The target is a SAM-dependent methyltransferase from an unclassified Streptomyces, and the sequence may cover just one domain.

Target: MLHPEGKLIISTSHPTADWAMDGGSYFAEKFVEDQWSCGMLSKFWRQPLEAWFSEFWKAGFMVERLTETRPVRAMEDTHPEEYETLSREPGFIAFRLAVRRDGKE

The starting design was a 68-residue minibinder: MTFVVDEEELKEFLKKLGADSLEPYYEYYDEDDEYRALYVIEDKKGDRYYVLIIEDGDYYIVTAREVR

At the target's site, Trp36 and Met40 formed one hydrophobic patch, while Phe92 and Leu86 formed another near the acidic Glu82. The target strand bearing Ile9 and Ser11 offered both packing and hydrogen bonds. All structures and binding outcomes here were computed, not measured.

## Step 1: Positions 40, 47 and 54

Against the starting design, Val40Gln, Asp47Ser and Ile54Tyr were predicted to make a poorer binder. Gln40 lost valine's packing against target Met75, Ser47 only grazed target Ser37, and Tyr54 still met target Ile9. Reduced packing may have mattered, but no change was isolated, and none was kept.

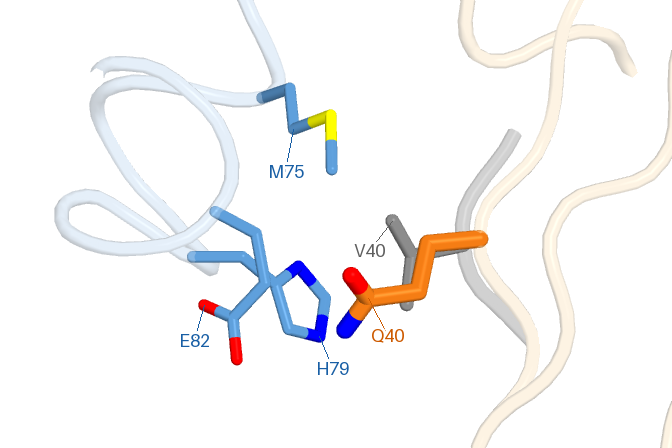
Val40Gln beside target Met75, His79 and Glu82, with the old side chain gray, the new one orange and target residues blue. Here and below, any dashes link polar atoms that lie close in one sampled model; the discussion ignores those that don't recur across predictions.

## Step 2: Positions 38, 40 and 67

In the model, Leu38Trp, Val40Ser and Val67Ile left binding no better or worse. Trp38 exchanged target Met75 for Leu86, Ser40 traded packing for a hydrogen bond to target Glu82, and Ile67 made no lasting contact. Like all later ties, this variant was set aside.

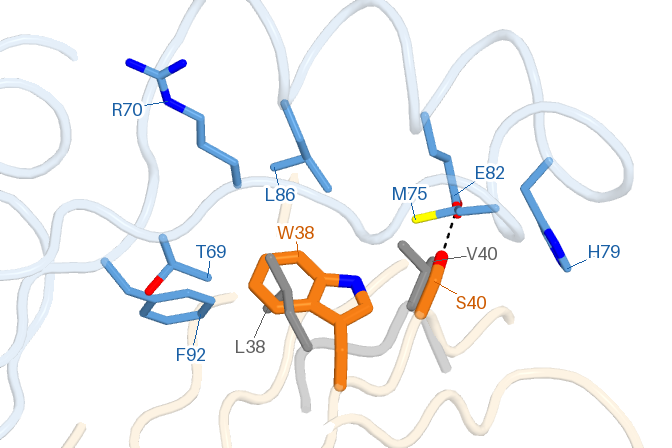
Leu38Trp and Val40Ser with target Met75, Glu82, Leu86 and Phe92.

## Step 3: Position 66

With Glu66Arg, the binder was expected to bind about as strongly. Arginine kept the packing against target Trp36 but replaced hydrogen bonds to target Ser37 with a salt bridge to target Asp34. Binder Asp47 took over bonding to that serine, perhaps compensating.

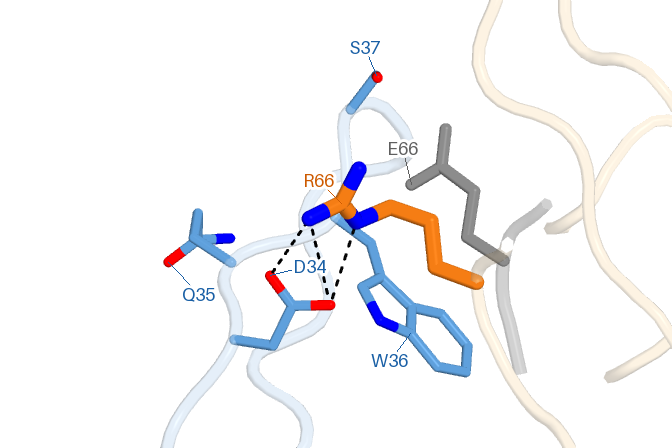
Glu66Arg beside target Asp34, Trp36 and Ser37.

## Step 4: Positions 30, 49 and 61

Introducing Asp30Arg, Tyr49Trp and Ile61Gln had little effect on predicted binding. Position 30 lost its salt bridge to target Arg65, and position 49 its hydrogen bond to the backbone of target Cys38. Gln61 formed hydrogen bonds with target Ile9 and Ser11, possibly offsetting those losses.

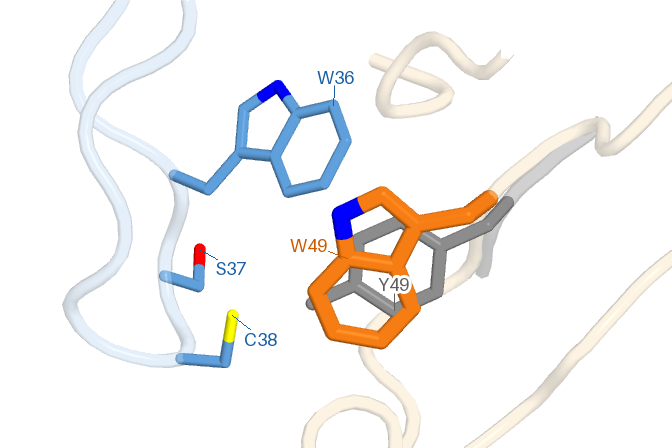
Tyr49Trp with target Trp36, Ser37 and Cys38.

## Step 5: Positions 49, 64 and 66

Compared with the best design so far, Tyr49Phe, Ala64Lys and Glu66Asp gave a far poorer predicted binder and were discarded. All three original residues had touched target Trp36. The variant could not be placed reliably, so crowding by the long, charged lysine remained a conjecture.

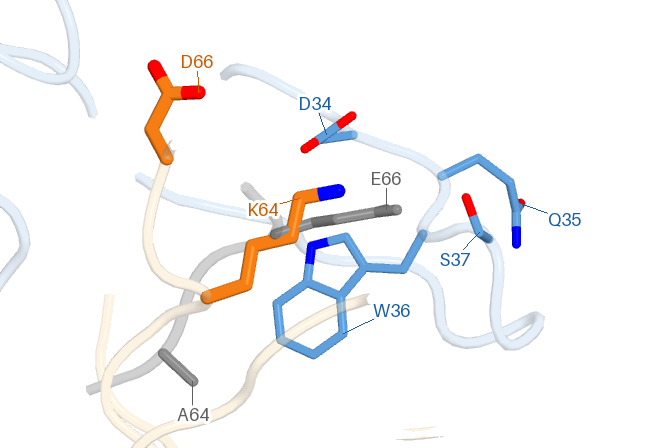
Glu66Asp and Ala64Lys, laid onto the earlier design's pose, near target Asp34, Trp36 and Ser37.

## Step 6: Position 39

In the model, Tyr39Val appeared to make the design better at binding, and it was carried forward. Neither side chain at this position in the binder's second strand touched the target steadily, and binder Tyr26 lost contact with target Val72. The contacts did not explain the gain.

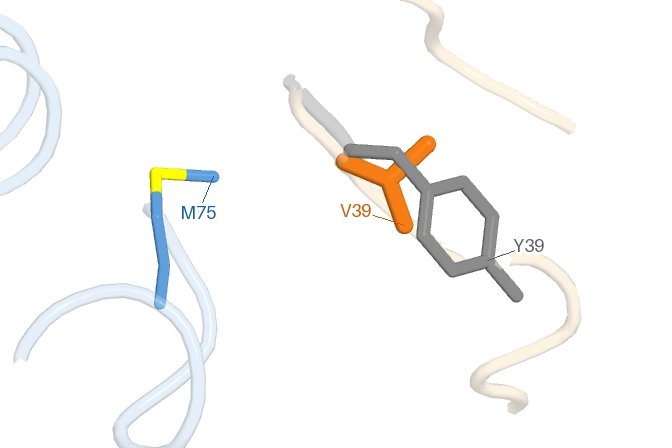
Tyr39Val shown with target Met75.

## Step 7: Positions 29, 49 and 50

Carrying Tyr29Ile, Tyr49Phe and Tyr50Arg, the binder was expected to bind about as well as the Val39 design. Ile29 only brushed target Thr67. Phe49 kept its packing but lacked the hydroxyl that had bonded to target Cys38. Arg50 still lay against target Leu86 and Phe92, and added a salt bridge to target Glu82.

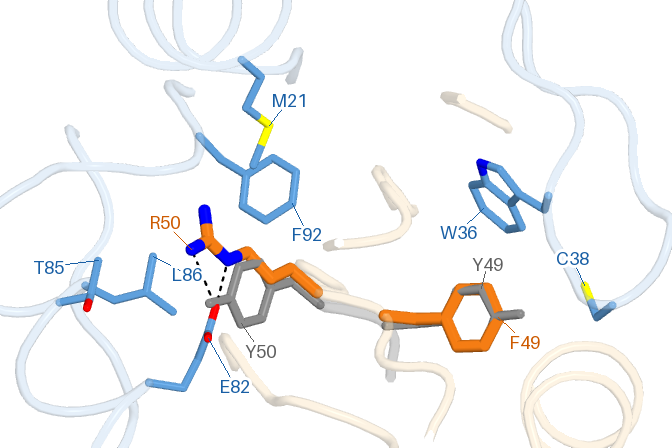
Tyr50Arg and Tyr49Phe with target Trp36, Cys38, Glu82 and Phe92.

## Step 8: Position 65

Introduced alone, Arg65Met left predicted binding much the same. Methionine retained contact with target Phe92 and also reached target Ser13 and Gly91, suggesting that this binder position did not need a charge.

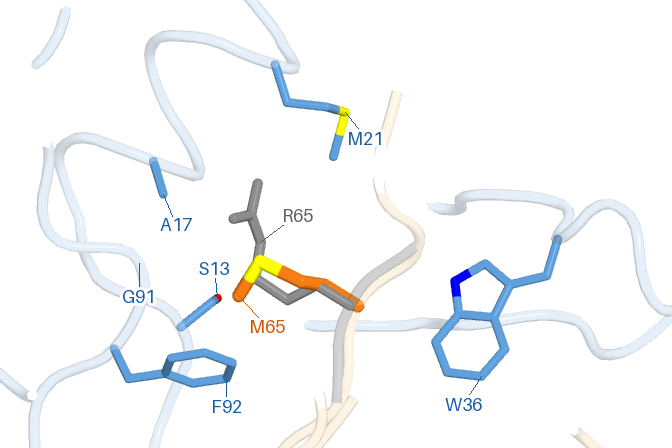
Binder Arg65Met near target Ser13, Gly91 and Phe92.

## Step 9: Positions 42, 49 and 54

Against the best design so far, Glu42Asp, Tyr49Phe and Ile54Val were predicted to make a poorer binder and were dropped. Asp42 gained a hydrogen bond to target His79, while Phe49 lost the one to target Cys38. The shorter Val54 scarcely reached target Ile9, a plausible cost given that Phe49 had been tolerated in step 7.

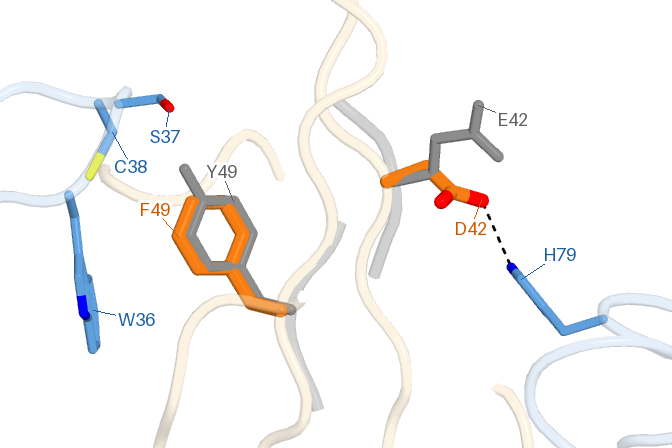
Tyr49Phe and Glu42Asp with target Trp36, Cys38 and His79.

## Step 10: Positions 40, 42 and 64

As modelled, Val40Leu, Glu42Lys and Ala64Ile left the design worse at binding and were not kept. Although larger than valine, Leu40 lost the packing against target Met75, His79 and Glu82, which suggested a mismatch in shape. Lys42 found no stable partner, and Ile64 stayed against target Trp36.

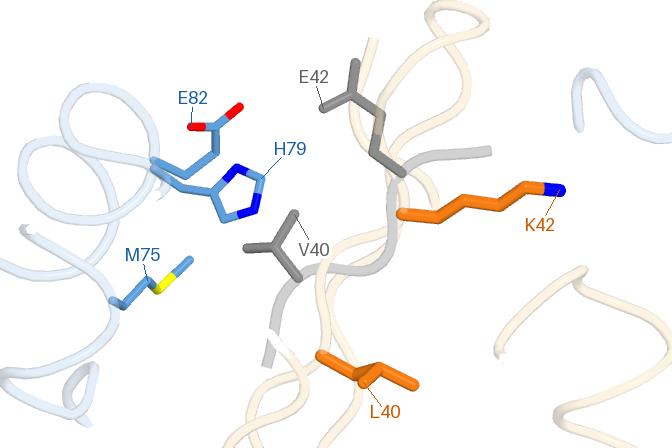
Val40Leu and Glu42Lys with target Met75, His79 and Glu82.

## Step 11: Position 47

With Asp47Phe, the binder was expected to hold the target about as strongly. Both the small acid and the aromatic ring rested against target Ser37, so the extra hydrophobic surface apparently found nothing more to cover.

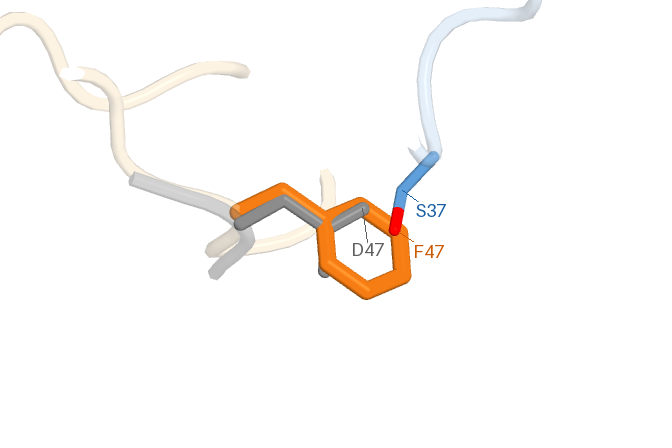
Asp47Phe beside target Ser37.

## Step 12: Positions 17, 42 and 50

Together, Leu17Tyr, Glu42Ser and Tyr50Phe impaired predicted binding and were rejected. Phe50 preserved tyrosine's contacts, and Ser42 made no steady ones. In the binder's helix, however, Tyr17 lost contact with target Trp36, and Phe13 came away from target Trp36 and Met40. The bulkier tyrosine may have disturbed this hydrophobic cluster.

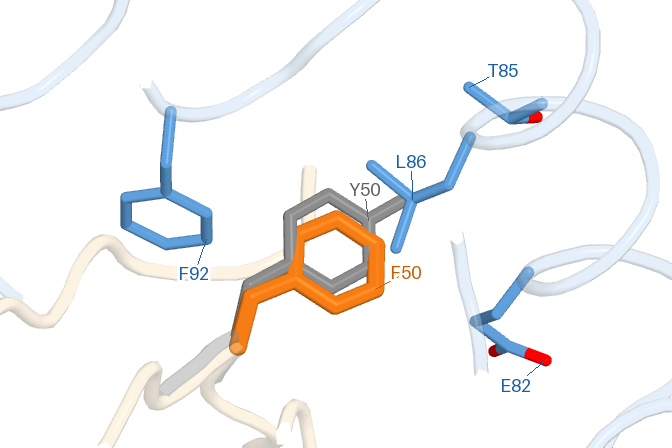
Tyr50Phe with target Glu82, Leu86 and Phe92.

## Step 13: Position 63

Relative to the best design so far, Thr63Leu was predicted to make a far poorer binder and was discarded. Threonine had hydrogen-bonded to both the backbone and side chain of target Ser11. Leucine packed there but had no hydroxyl to offer, probably leaving polar groups covered and unpaired. Binder Thr2 also lost its bond to that serine, and binder Ile54 its contact with target Ile9.

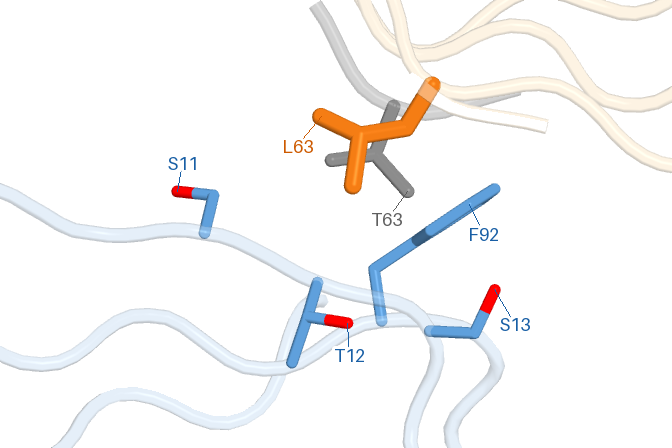
Thr63Leu beside target Ser11, Thr12 and Phe92.

## Step 14: Positions 6, 48 and 50

In the model, Asp6Asn, Arg48Lys and Tyr50Arg made the design better at binding, and all were carried forward. Position 6 made no steady contact. The salt bridge to target Glu82 passed from position 48 to Arg50, whose long chain still covered target Leu86 and Phe92. Binder Arg65 gained a salt bridge to target Asp18 and packing against target Met21. No single change could be credited, especially as Tyr50Arg had been part of a tie in step 7.

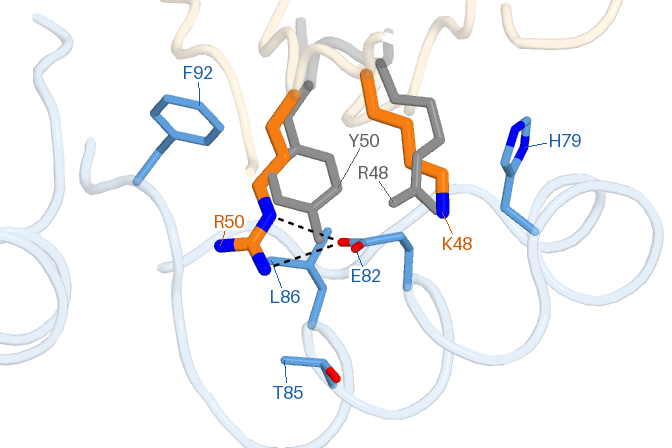
Tyr50Arg and Arg48Lys with target His79, Glu82, Leu86 and Phe92.

## Step 15: Position 59

With Tyr59Ile, this updated binder was expected to bind about as strongly. Tyrosine had rested against target Met1, whereas isoleucine made no lasting contact, so touching the target's terminus seemed to contribute little.

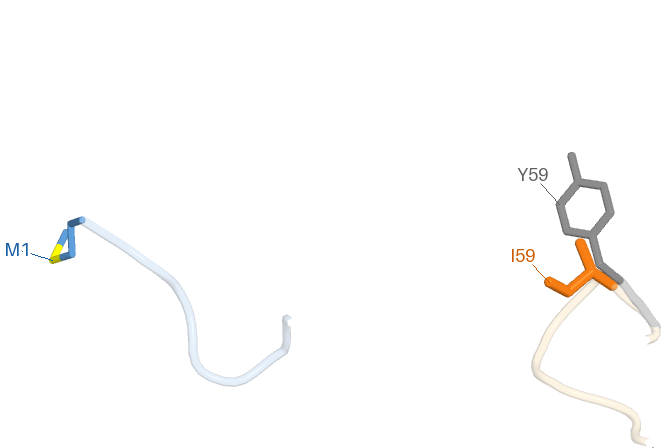
Tyr59Ile near target Met1.

## Step 16: Position 59 with methionine

Introducing Tyr59Met had no appreciable effect on predicted binding. The flexible methionine also gave up the contact with target Met1, supporting the same inference.

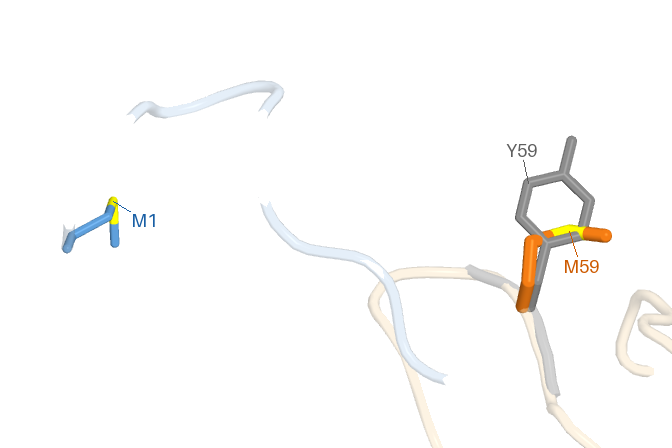
Tyr59Met near target Met1.

## Step 17: Positions 36, 37 and 59

Against the best design so far, Arg36Met, Ala37Lys and Tyr59Leu were predicted to leave binding essentially unchanged. Met36 packed against target Thr67 without arginine's hydrogen bond, Lys37 found no steady partner, and Leu59 still touched target Met1. The lost bond appeared dispensable in this combination.

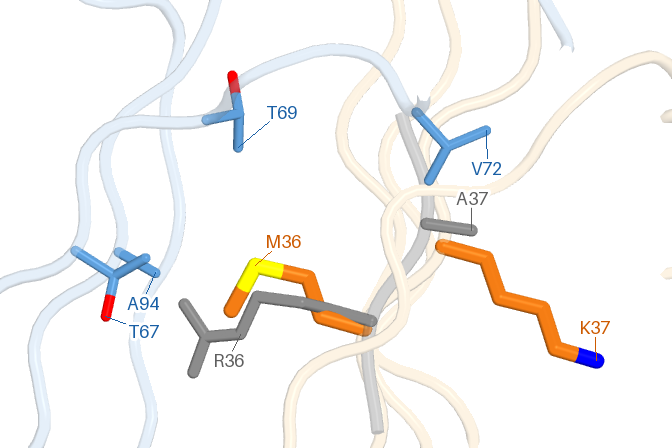
Arg36Met and Ala37Lys with target Thr67, Thr69, Val72 and Ala94.

## Step 18: Position 50

As modelled, Arg50Glu left the design no better or worse at binding. Glutamate kept the packing against target Leu86 and Phe92 but lost the salt bridge to target Glu82, which binder Lys48 now leaned against. Binder Arg65 also lost its contacts with target Asp18 and Met21. Tolerance of this charge reversal suggested that salt bridges alone did not explain step 14.

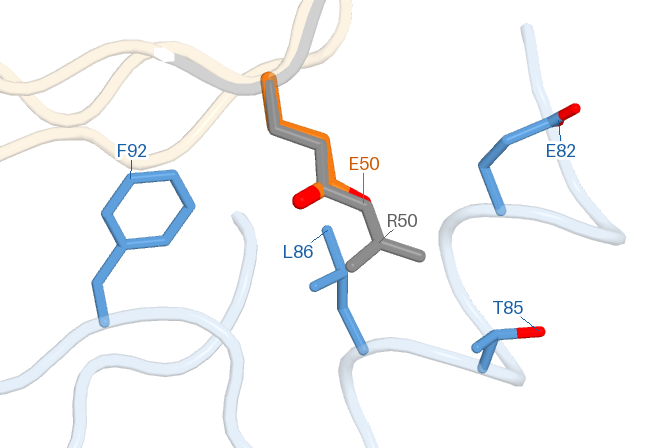
Arg50Glu with target Glu82, Leu86 and Phe92.

The best design overall came from step 14. It carried Asp6Asn, Tyr39Val, Arg48Lys and Tyr50Arg, had a confidently modelled interface, and was predicted to bind better than the start.

Final design: MTFVVNEEELKEFLKKLGADSLEPYYEYYDEDDEYRALVVIEDKKGDKYRVLIIEDGDYYIVTAREVR

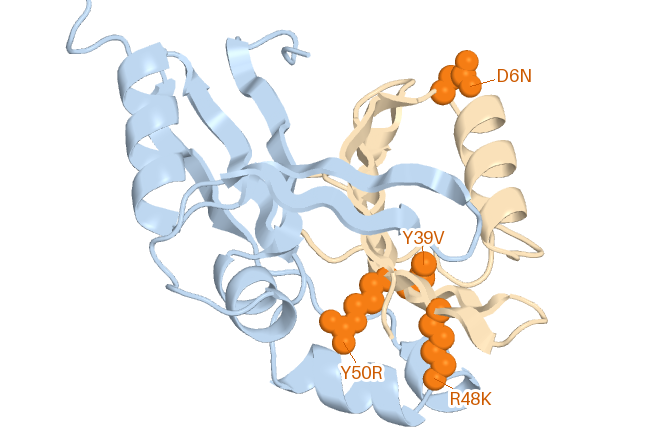
The final complex, with the target pale blue, the binder pale orange and side chains that differ from the start as orange spheres.

For this target, the predictions most clearly favored a small hydroxyl-bearing residue at binder position 63, where threonine bonded to target Ser11. They also favored hydrophobic cover for target Trp36 from binder Phe13, Leu17, an aromatic residue at 49 and the small Ala64. Binder Ile54 seemed to suit target Ile9, and a compact residue at 40 the surface around target Glu82, although these packing preferences were inferred from combined changes.

Binder position 50 appeared to need a side chain long enough to reach target Leu86 and Phe92, with charge less important. Positions 47, 59, 65 and 66 each tolerated a change of chemistry, and valine was favored over tyrosine at 39 without any steady contact. The predictions argued strongly against leucine at 63 and, more tentatively, against enlarging binder residues 17, 40 or 64 or replacing Ile54.